User: What surface does this minibinder cover on its target, an exosome protein from Thermoprotei?

Target: MVKVMSLNFSASCHATEDVEKVKRAMLNLIPEDLRKKVSFDEQILKGHYGNPIIRLSFNLKGEDAEKTLRHIAKNIDEISKRLLNASLNLRLELPKLYLRFSKQEAYLGKIVLEDSDDIVKVVVSFSTKKTEALIKYLEKIGLI

Starting binder: NSNLSPADKRKLKRLRRALRIWKKYRRKLLAVMSPDSSPAEKRQLELVEEAIEAIEEAIRKIEAQ

Predicted starting complex, target first:
């Protein structure tokens, strides 16, 4: 039996970006009823040339994590779903799945897979390292 | 495409970038494929081809407006 143990969300907020808009983009990826439960970690980092970057992150565990992964599966863009299915071998490092979503589209309420520098990263941790069981689970929930 | 909405322009730019990335991935797969490639490897190529076609169709729909 495959269990979703946690989801970790992270995104960078660059000096020219509004922190609250980046937080909104991240929250738009999760079910509305969970958004008030989120506690953001904010870490100030130095980018290339010394410019400040804020790293925003939060974690969902257990029942909230599984609910959220199912929410993402239900609402993911159809082309994104096909791209994920076709690249799953590149994104799985068992027991983790590494997902990257467009930060701009997320702010607009859309869940769109994107492999660029301007993304929200979602790391899914599962209870199993068995590839077949995991693929079957991902198909069952509609993520692939 | 000055007639496209700002949303469609953003989507088109994203789709064109995805297309370039996925065509590069297809090229890499084809470079290591042979008649001896496993059924799993052949299925992987099929999935990549289907993904590329989906991107191309989405682009065509936007450009046909």
């Amino acid at each position: 039996m495959v269990k979703v143990m946690s989801l970790n969300f992270s995104a960078s907020c660059h000096a020219t970006e509004d922190v609250e808009k980046v937080k909104r983009a991240m929250l738009n990826l999760i079910p509305e009823d969970l958004r008030k439960k989120v506690s953001f970690d904010e870490q100030i980092l130095k980018g290339h040339y010394g410019n400040p970057i804020i790293r925003l992150s939060f974690n969902l565990k257990g029942e909230d994590a599984e609910k959220t992964l199912r929410h993402i599966a239900k609402n993911i863009d159809e082309i994104s779903k096909r791209l994920l299915n076709a690249s799953l071998n590149l994104r799985l490092e068992l027991p983790k799945l590494y997902l990257r979503f467009s930060k701009q589209e997320a702010y607009l309420g859309k869940i769109v897979l994107e492999d660029s520098d301007d993304i929200v990263k979602v790391v899914v941790s599962f209870s199993t390292k068995k590839t077949e069981a995991l693929i079957k689970y991902l198909e069952k929930i509609g993520l692939i | 495409n000055s007639n496209l909405s700002p949303a469609d322009k953003r989507k088109l730019k994203r789709l064109r970038r995805a297309l370039r990335i996925w065509k590069k991935y297809r090229r890499k797969l084809l470079a290591v494929m042979s008649p001896d490639s496993s059924p799993a490897e052949k299925r992987q190529l099929e999935l990549v081809e289907e993904a590329i076609e989906a991107i191309e169709e989405a682009i065509r729909k936007i450009e046909a407006q």

Model: It covers a helical patch around target L83, A86, S87 and L90, and reaches V112 in a loop. The binder's first helix supplies R14, W22 and Y25, and its second Q44, L47 and I55. All structures and binding outcomes here are computed predictions, not measurements.

User: Compare each mutant with the incumbent, the best design so far. Does binding go down after Q44N?

Model: Yes, predicted binding drops sharply. Binder Q44 hydrogen-bonds to the backbone of target A86, and the mutant has no reliable placement. Asparagine keeps the amide but is one carbon shorter, so it may not reach.

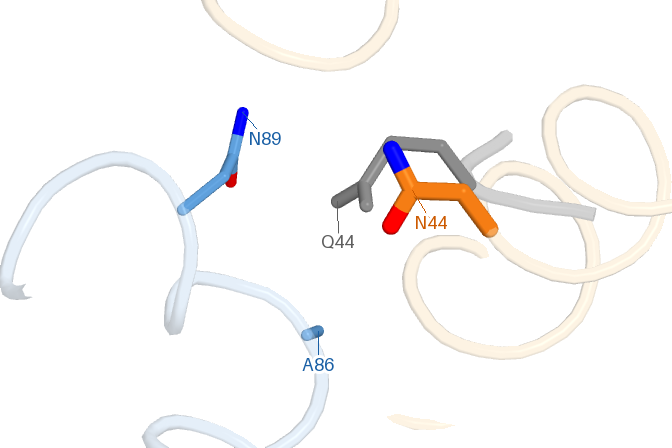
Q44N, with the old side chain gray, the new one orange, and target A86 and N89 blue. Dashes in these pictures mark polar contacts in a single prediction; only those that persist from model to model count as bonds in the text.

User: Tag W22H as better, worse or a tie.

Model: Far better in the prediction, so it becomes the incumbent. Tryptophan rests against target L83, A86 and S87. Histidine keeps the L83 and S87 contacts and hydrogen-bonds to the L83 backbone. Binder R14 also gains contact with target E114, and binder R17 and I21 with target D115, suggesting that the smaller ring lets the first helix settle against the loop.

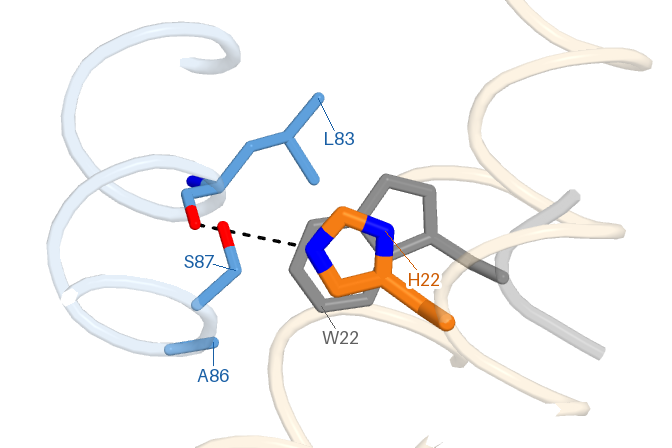
W22H beside target L83, A86 and S87.

User: What is the impact of R10S on binding strength?

Model: Predicted strength is about the same, and the incumbent stays. Binder R10, on the first helix, touches and hydrogen-bonds to target Q104, while serine makes no lasting contact. That bond appears dispensable.

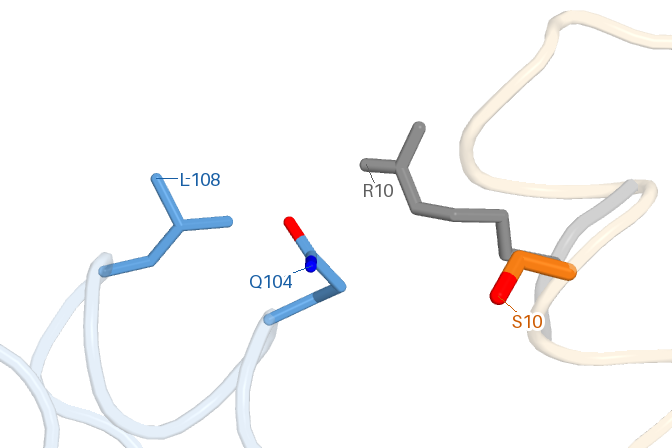
R10S near target Q104 and L108.

User: Does binding fall with R10N, Y25N and L47M together?

Model: Yes, it is predicted to fall steeply. In the incumbent, R10 meets target Q104, Y25 covers target L90, and L47 lies on target N85 and A86. The mutant cannot be placed with confidence. Uncovering the hydrophobic L90 may hurt, but no single replacement can be blamed.

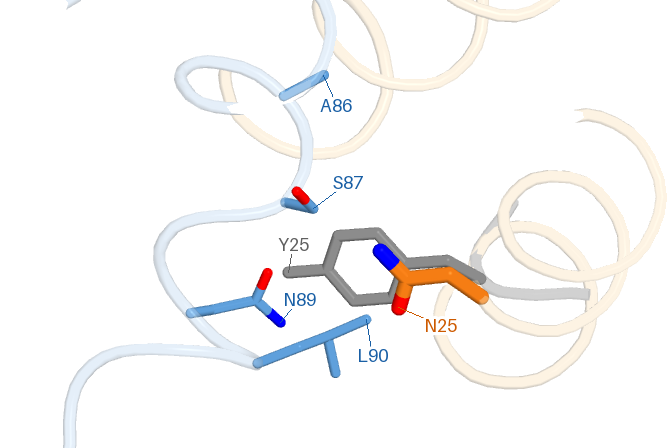
Y25N near target A86, S87, N89 and L90.

User: Is R14Q better, worse or a tie?

Model: Far worse, as modelled. Binder R14 forms a salt bridge with target E105 and leans on V112 and E114. With glutamine, no convincing complex emerges, probably because this acidic patch favors a long, positive side chain.

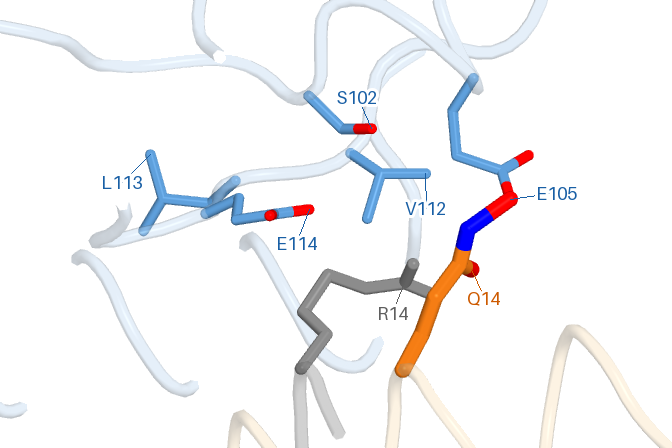
R14Q among target E105, V112 and E114.

User: Identify the impact of L47I.

Model: Predicted binding strength decreases greatly. Both leucine and isoleucine touch target N85 and A86, so the contacts do not explain it. Branching next to the backbone may suit this helical position poorly.

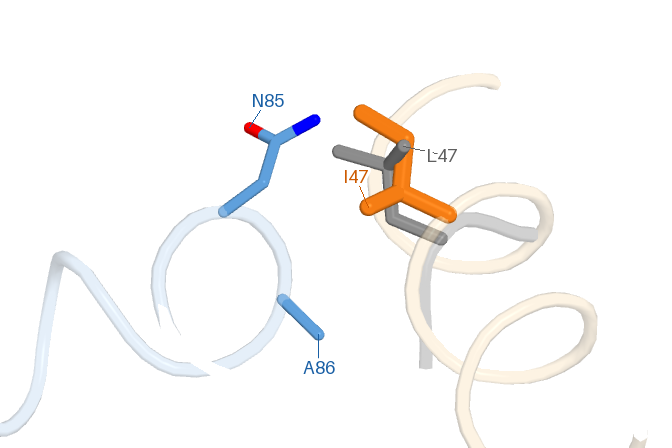
L47I against target N85 and A86.

User: Does L47E lower binding?

Model: Yes, by a wide predicted margin. Where leucine rests on target N85 and A86, glutamate leaves the binder's placement uncertain. Burying a charge there without a partner is plausibly costly.

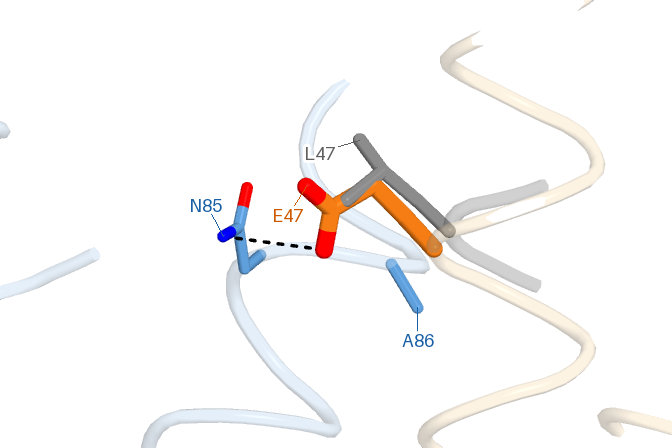
L47E beside target N85 and A86.

User: How would you tag A51M?

Model: Far worse, by prediction. Binder A51, on the second helix, only grazes target R82, L83 and A86, and methionine yields no dependable bound arrangement. There may be room here for only a small side chain.

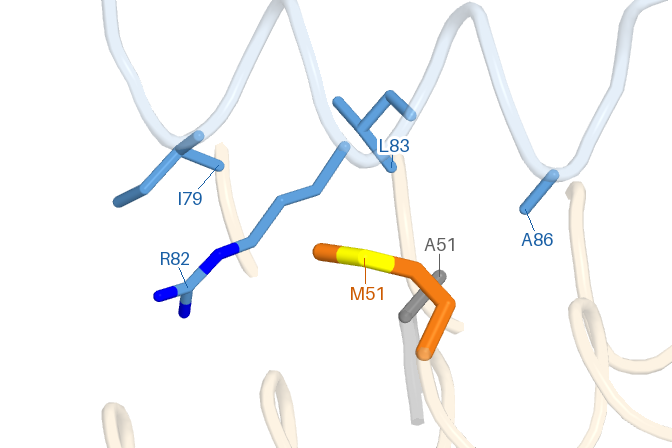
A51M facing target I79, R82, L83 and A86.

User: What does A54L do to binding strength?

Model: Computed strength increases, and A54L joins W22H in the incumbent. Alanine on the second helix hardly reaches target R82, whereas leucine lies against both I79 and R82. The added hydrophobic contact probably accounts for the gain.

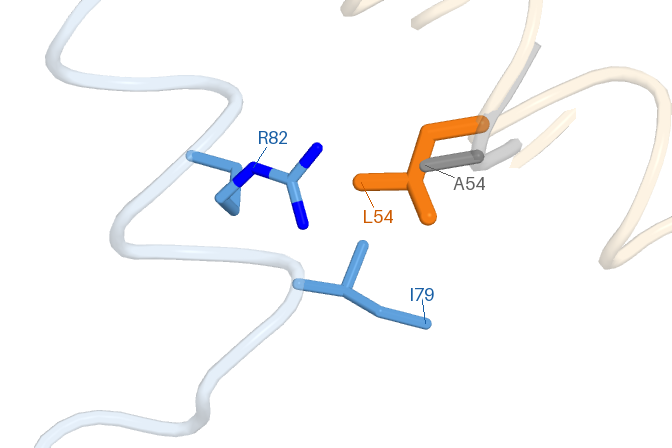
A54L beside target I79 and R82.

User: Does binding go down with K11R, R20P and H22Y?

Model: No, it is predicted to go up, and all three are carried forward. Binder Y22 keeps histidine's contacts, including the bond to the target L83 backbone, and adds a hydrogen bond to target S87. Binder R11 brushes target I79, where lysine had no steady partner. Position 20 makes no stable contact either way, and proline usually strains a helix.

Binder R10 trades its hydrogen bond to target Q104 for a salt bridge with E105, which binder R14 now also presses against, while binder R17 leaves target D115. The gain cannot be assigned to any one replacement.

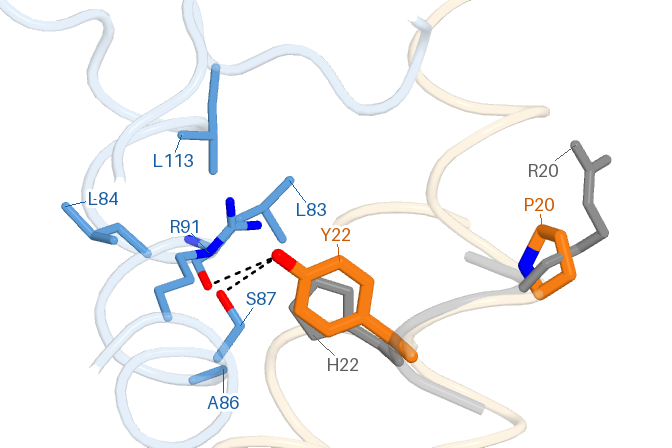
H22Y and R20P, with target residues including L83, A86 and S87.

User: Better, worse or a tie for I55F?

Model: Far worse in the prediction. Both side chains touch target L83, but binder Q44 loses a hydrogen bond to target N89, while binder V48 gains contact with target A86. The bulky ring may shift the second helix.

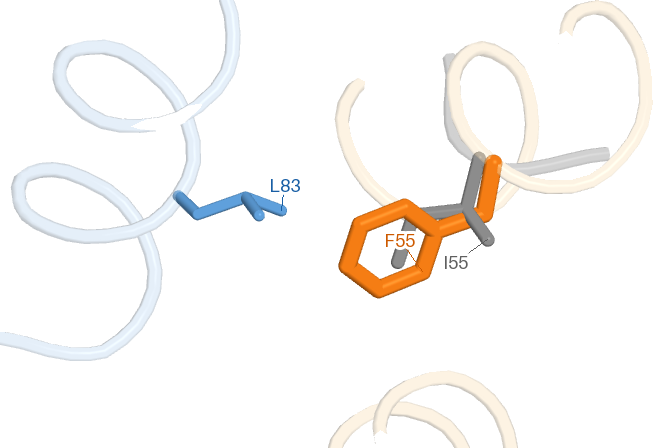
I55F against target L83.

User: Identify the combined impact of I21H, Q44L and I55V.

Model: Expected binding strength decreases sharply. In the incumbent, I21 touches target D115, Q44 bonds to target A86 and N89, and I55 meets target L83. The mutant has no trustworthy placement. Leucine cannot make glutamine's side-chain hydrogen bonds, though the other replacements may also contribute.

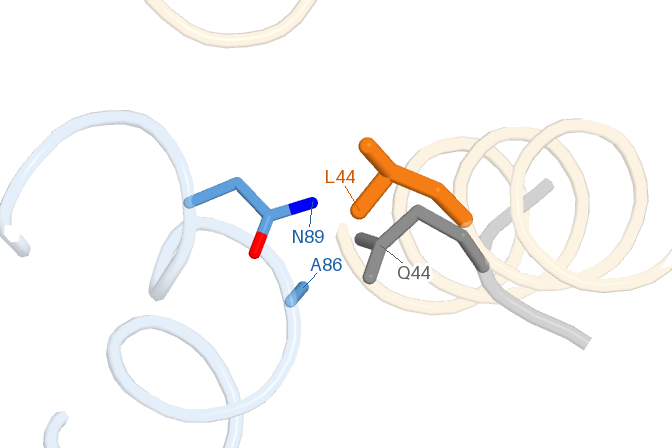
Q44L beside target A86 and N89.

User: Does binding drop after L54E?

Model: No, predicted binding stays about level, and L54 is kept. Glutamate preserves the contacts with target I79 and R82 and adds a salt bridge to R82. The cost of shedding water from the charges may cancel that benefit.

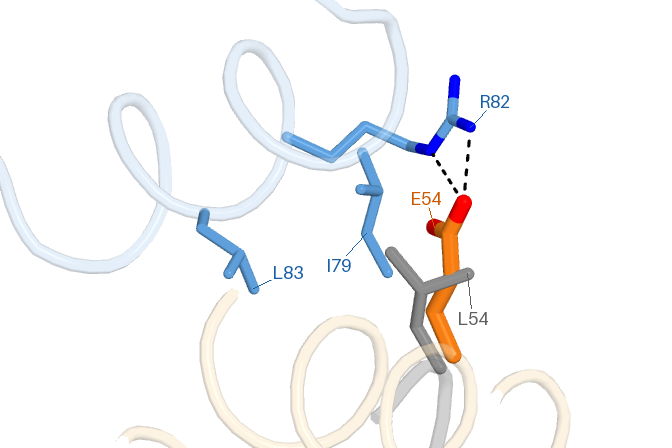
L54E near target I79, R82 and L83.

User: Which tag fits L54V?

Model: A predicted tie, leaving the incumbent unchanged. Valine loses target R82 but still touches I79. Leucine, glutamate and valine all reach I79 and alanine does not, which suggests that this is the useful contact.

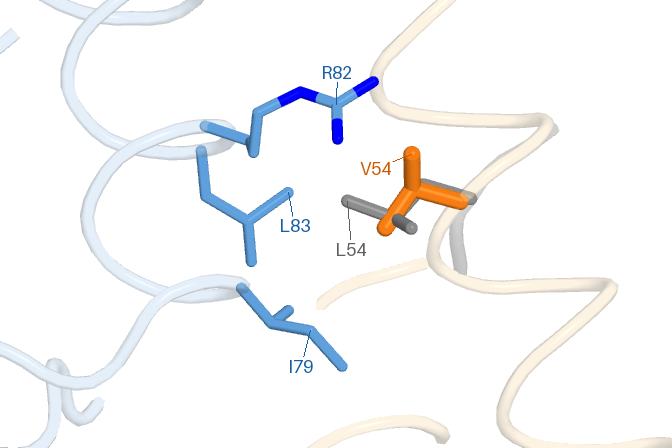
L54V near target I79, R82 and L83.

User: How do Y22R, V48M and A51E together affect binding strength?

Model: Modelled strength decreases greatly. Binder Y22 bonds to target L83 and S87, while binder V48 and A51 skim target A86, with A51 also near L83. The mutant finds no clear way to dock. Losing the ring or crowding a charge into position 51 could each be responsible.

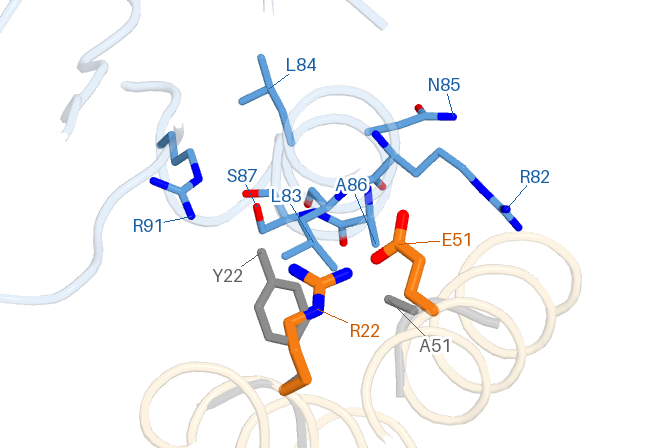
Y22R and A51E laid onto the incumbent's pose, near target R82, L83, A86 and S87.

User: Does R14E reduce binding?

Model: Yes, predicted binding goes down. Arginine's salt bridge to target E105 gives way to a negative charge near E105 and E114, which probably repel it, and the V112 contact disappears. Elsewhere, binder R11 gains a salt bridge with target D77, and binder R10 presses on target E105 but nears the like-charged K110.

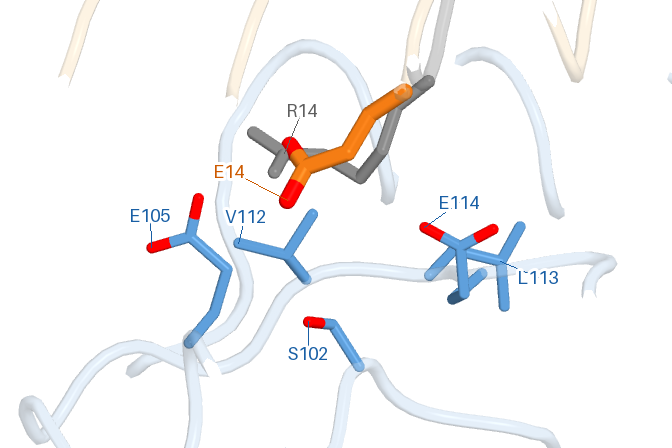
R14E among target E105, V112 and E114.

User: Tag R10Y as better, worse or a tie.

Model: Worse, as computed. Tyrosine touches target Q104 and E105 and hydrogen-bonds to S102, but forfeits arginine's salt bridge with E105. The earlier tie with serine comes from a design lacking that bridge, which may explain the difference.

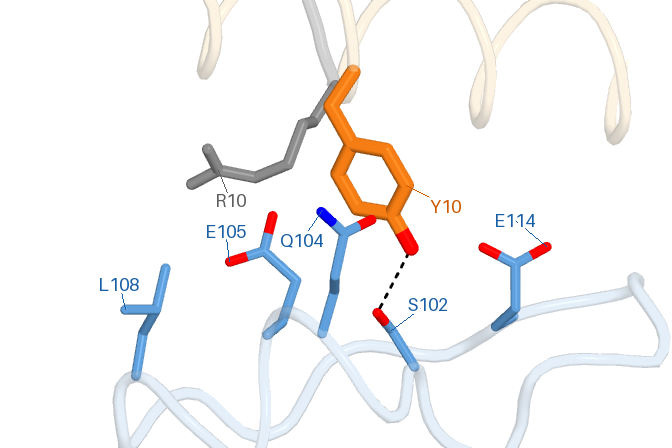
R10Y near target S102, Q104 and E105.

User: What is the impact of R10Q, R14V and L54Q?

Model: Predicted binding strength decreases steeply. Both salt bridges to target E105 vanish: binder Q10 still touches target Q104 and E105, but V14 scarcely reaches the target loop from V112 to E114. Binder Q54 keeps target R82 but loses I79. Binder Q44 also loses its bond to target N89, while binder R11 pairs with target D77. The lost charges are a plausible cause, though not an isolated one.

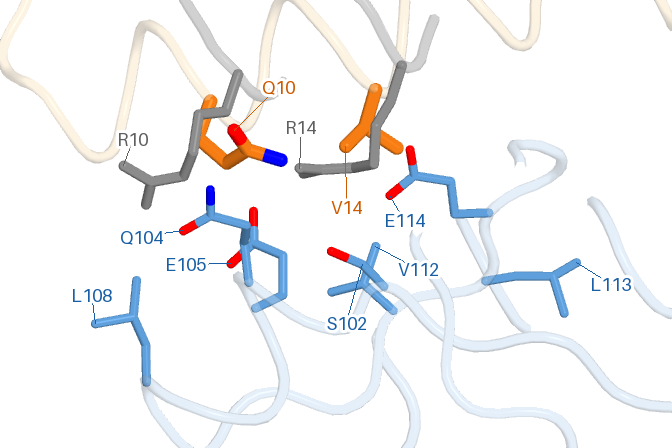
R14V and R10Q near target Q104, E105, V112 and E114.

User: Which design is best overall?

Model: The incumbent carrying K11R, R20P, W22Y and A54L. It is predicted to bind far better than the start, with a confidently modelled interface.

Final binder: NSNLSPADKRRLKRLRRALPIYKKYRRKLLAVMSPDSSPAEKRQLELVEEAIELIEEAIRKIEAQ

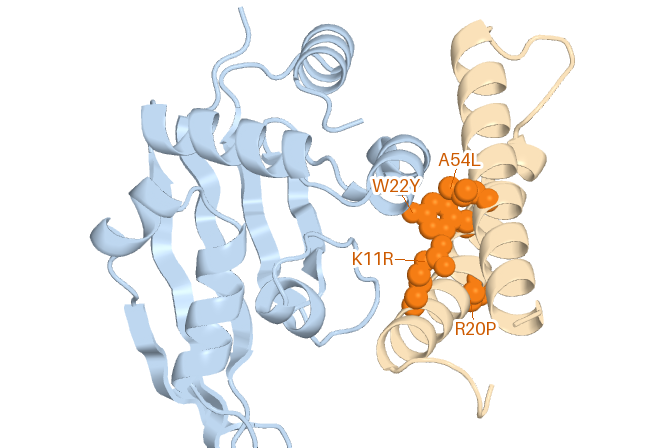
The final complex, with the target pale blue, the binder pale orange and side chains that differ from the start as orange spheres.

User: What does this target want from a binder?

Model: The predictions favor a ring at binder position 22 that hydrogen-bonds to the target L83 backbone, as histidine and tyrosine do. They favor arginine at 14 beside target E105 and E114, and at 10 once it also pairs with E105. On the second helix, they favor glutamine at 44 for target A86 and N89, leucine at 47, a small alanine at 51, a side chain at 54 that reaches target I79, and isoleucine at 55 against target L83. Binder R17, I21 and Y25 also line the interface, but none is tested alone.

They argue against removing or reversing the charge at 14, shortening 44, placing isoleucine or glutamate at 47, and adding bulk at 51 or 55.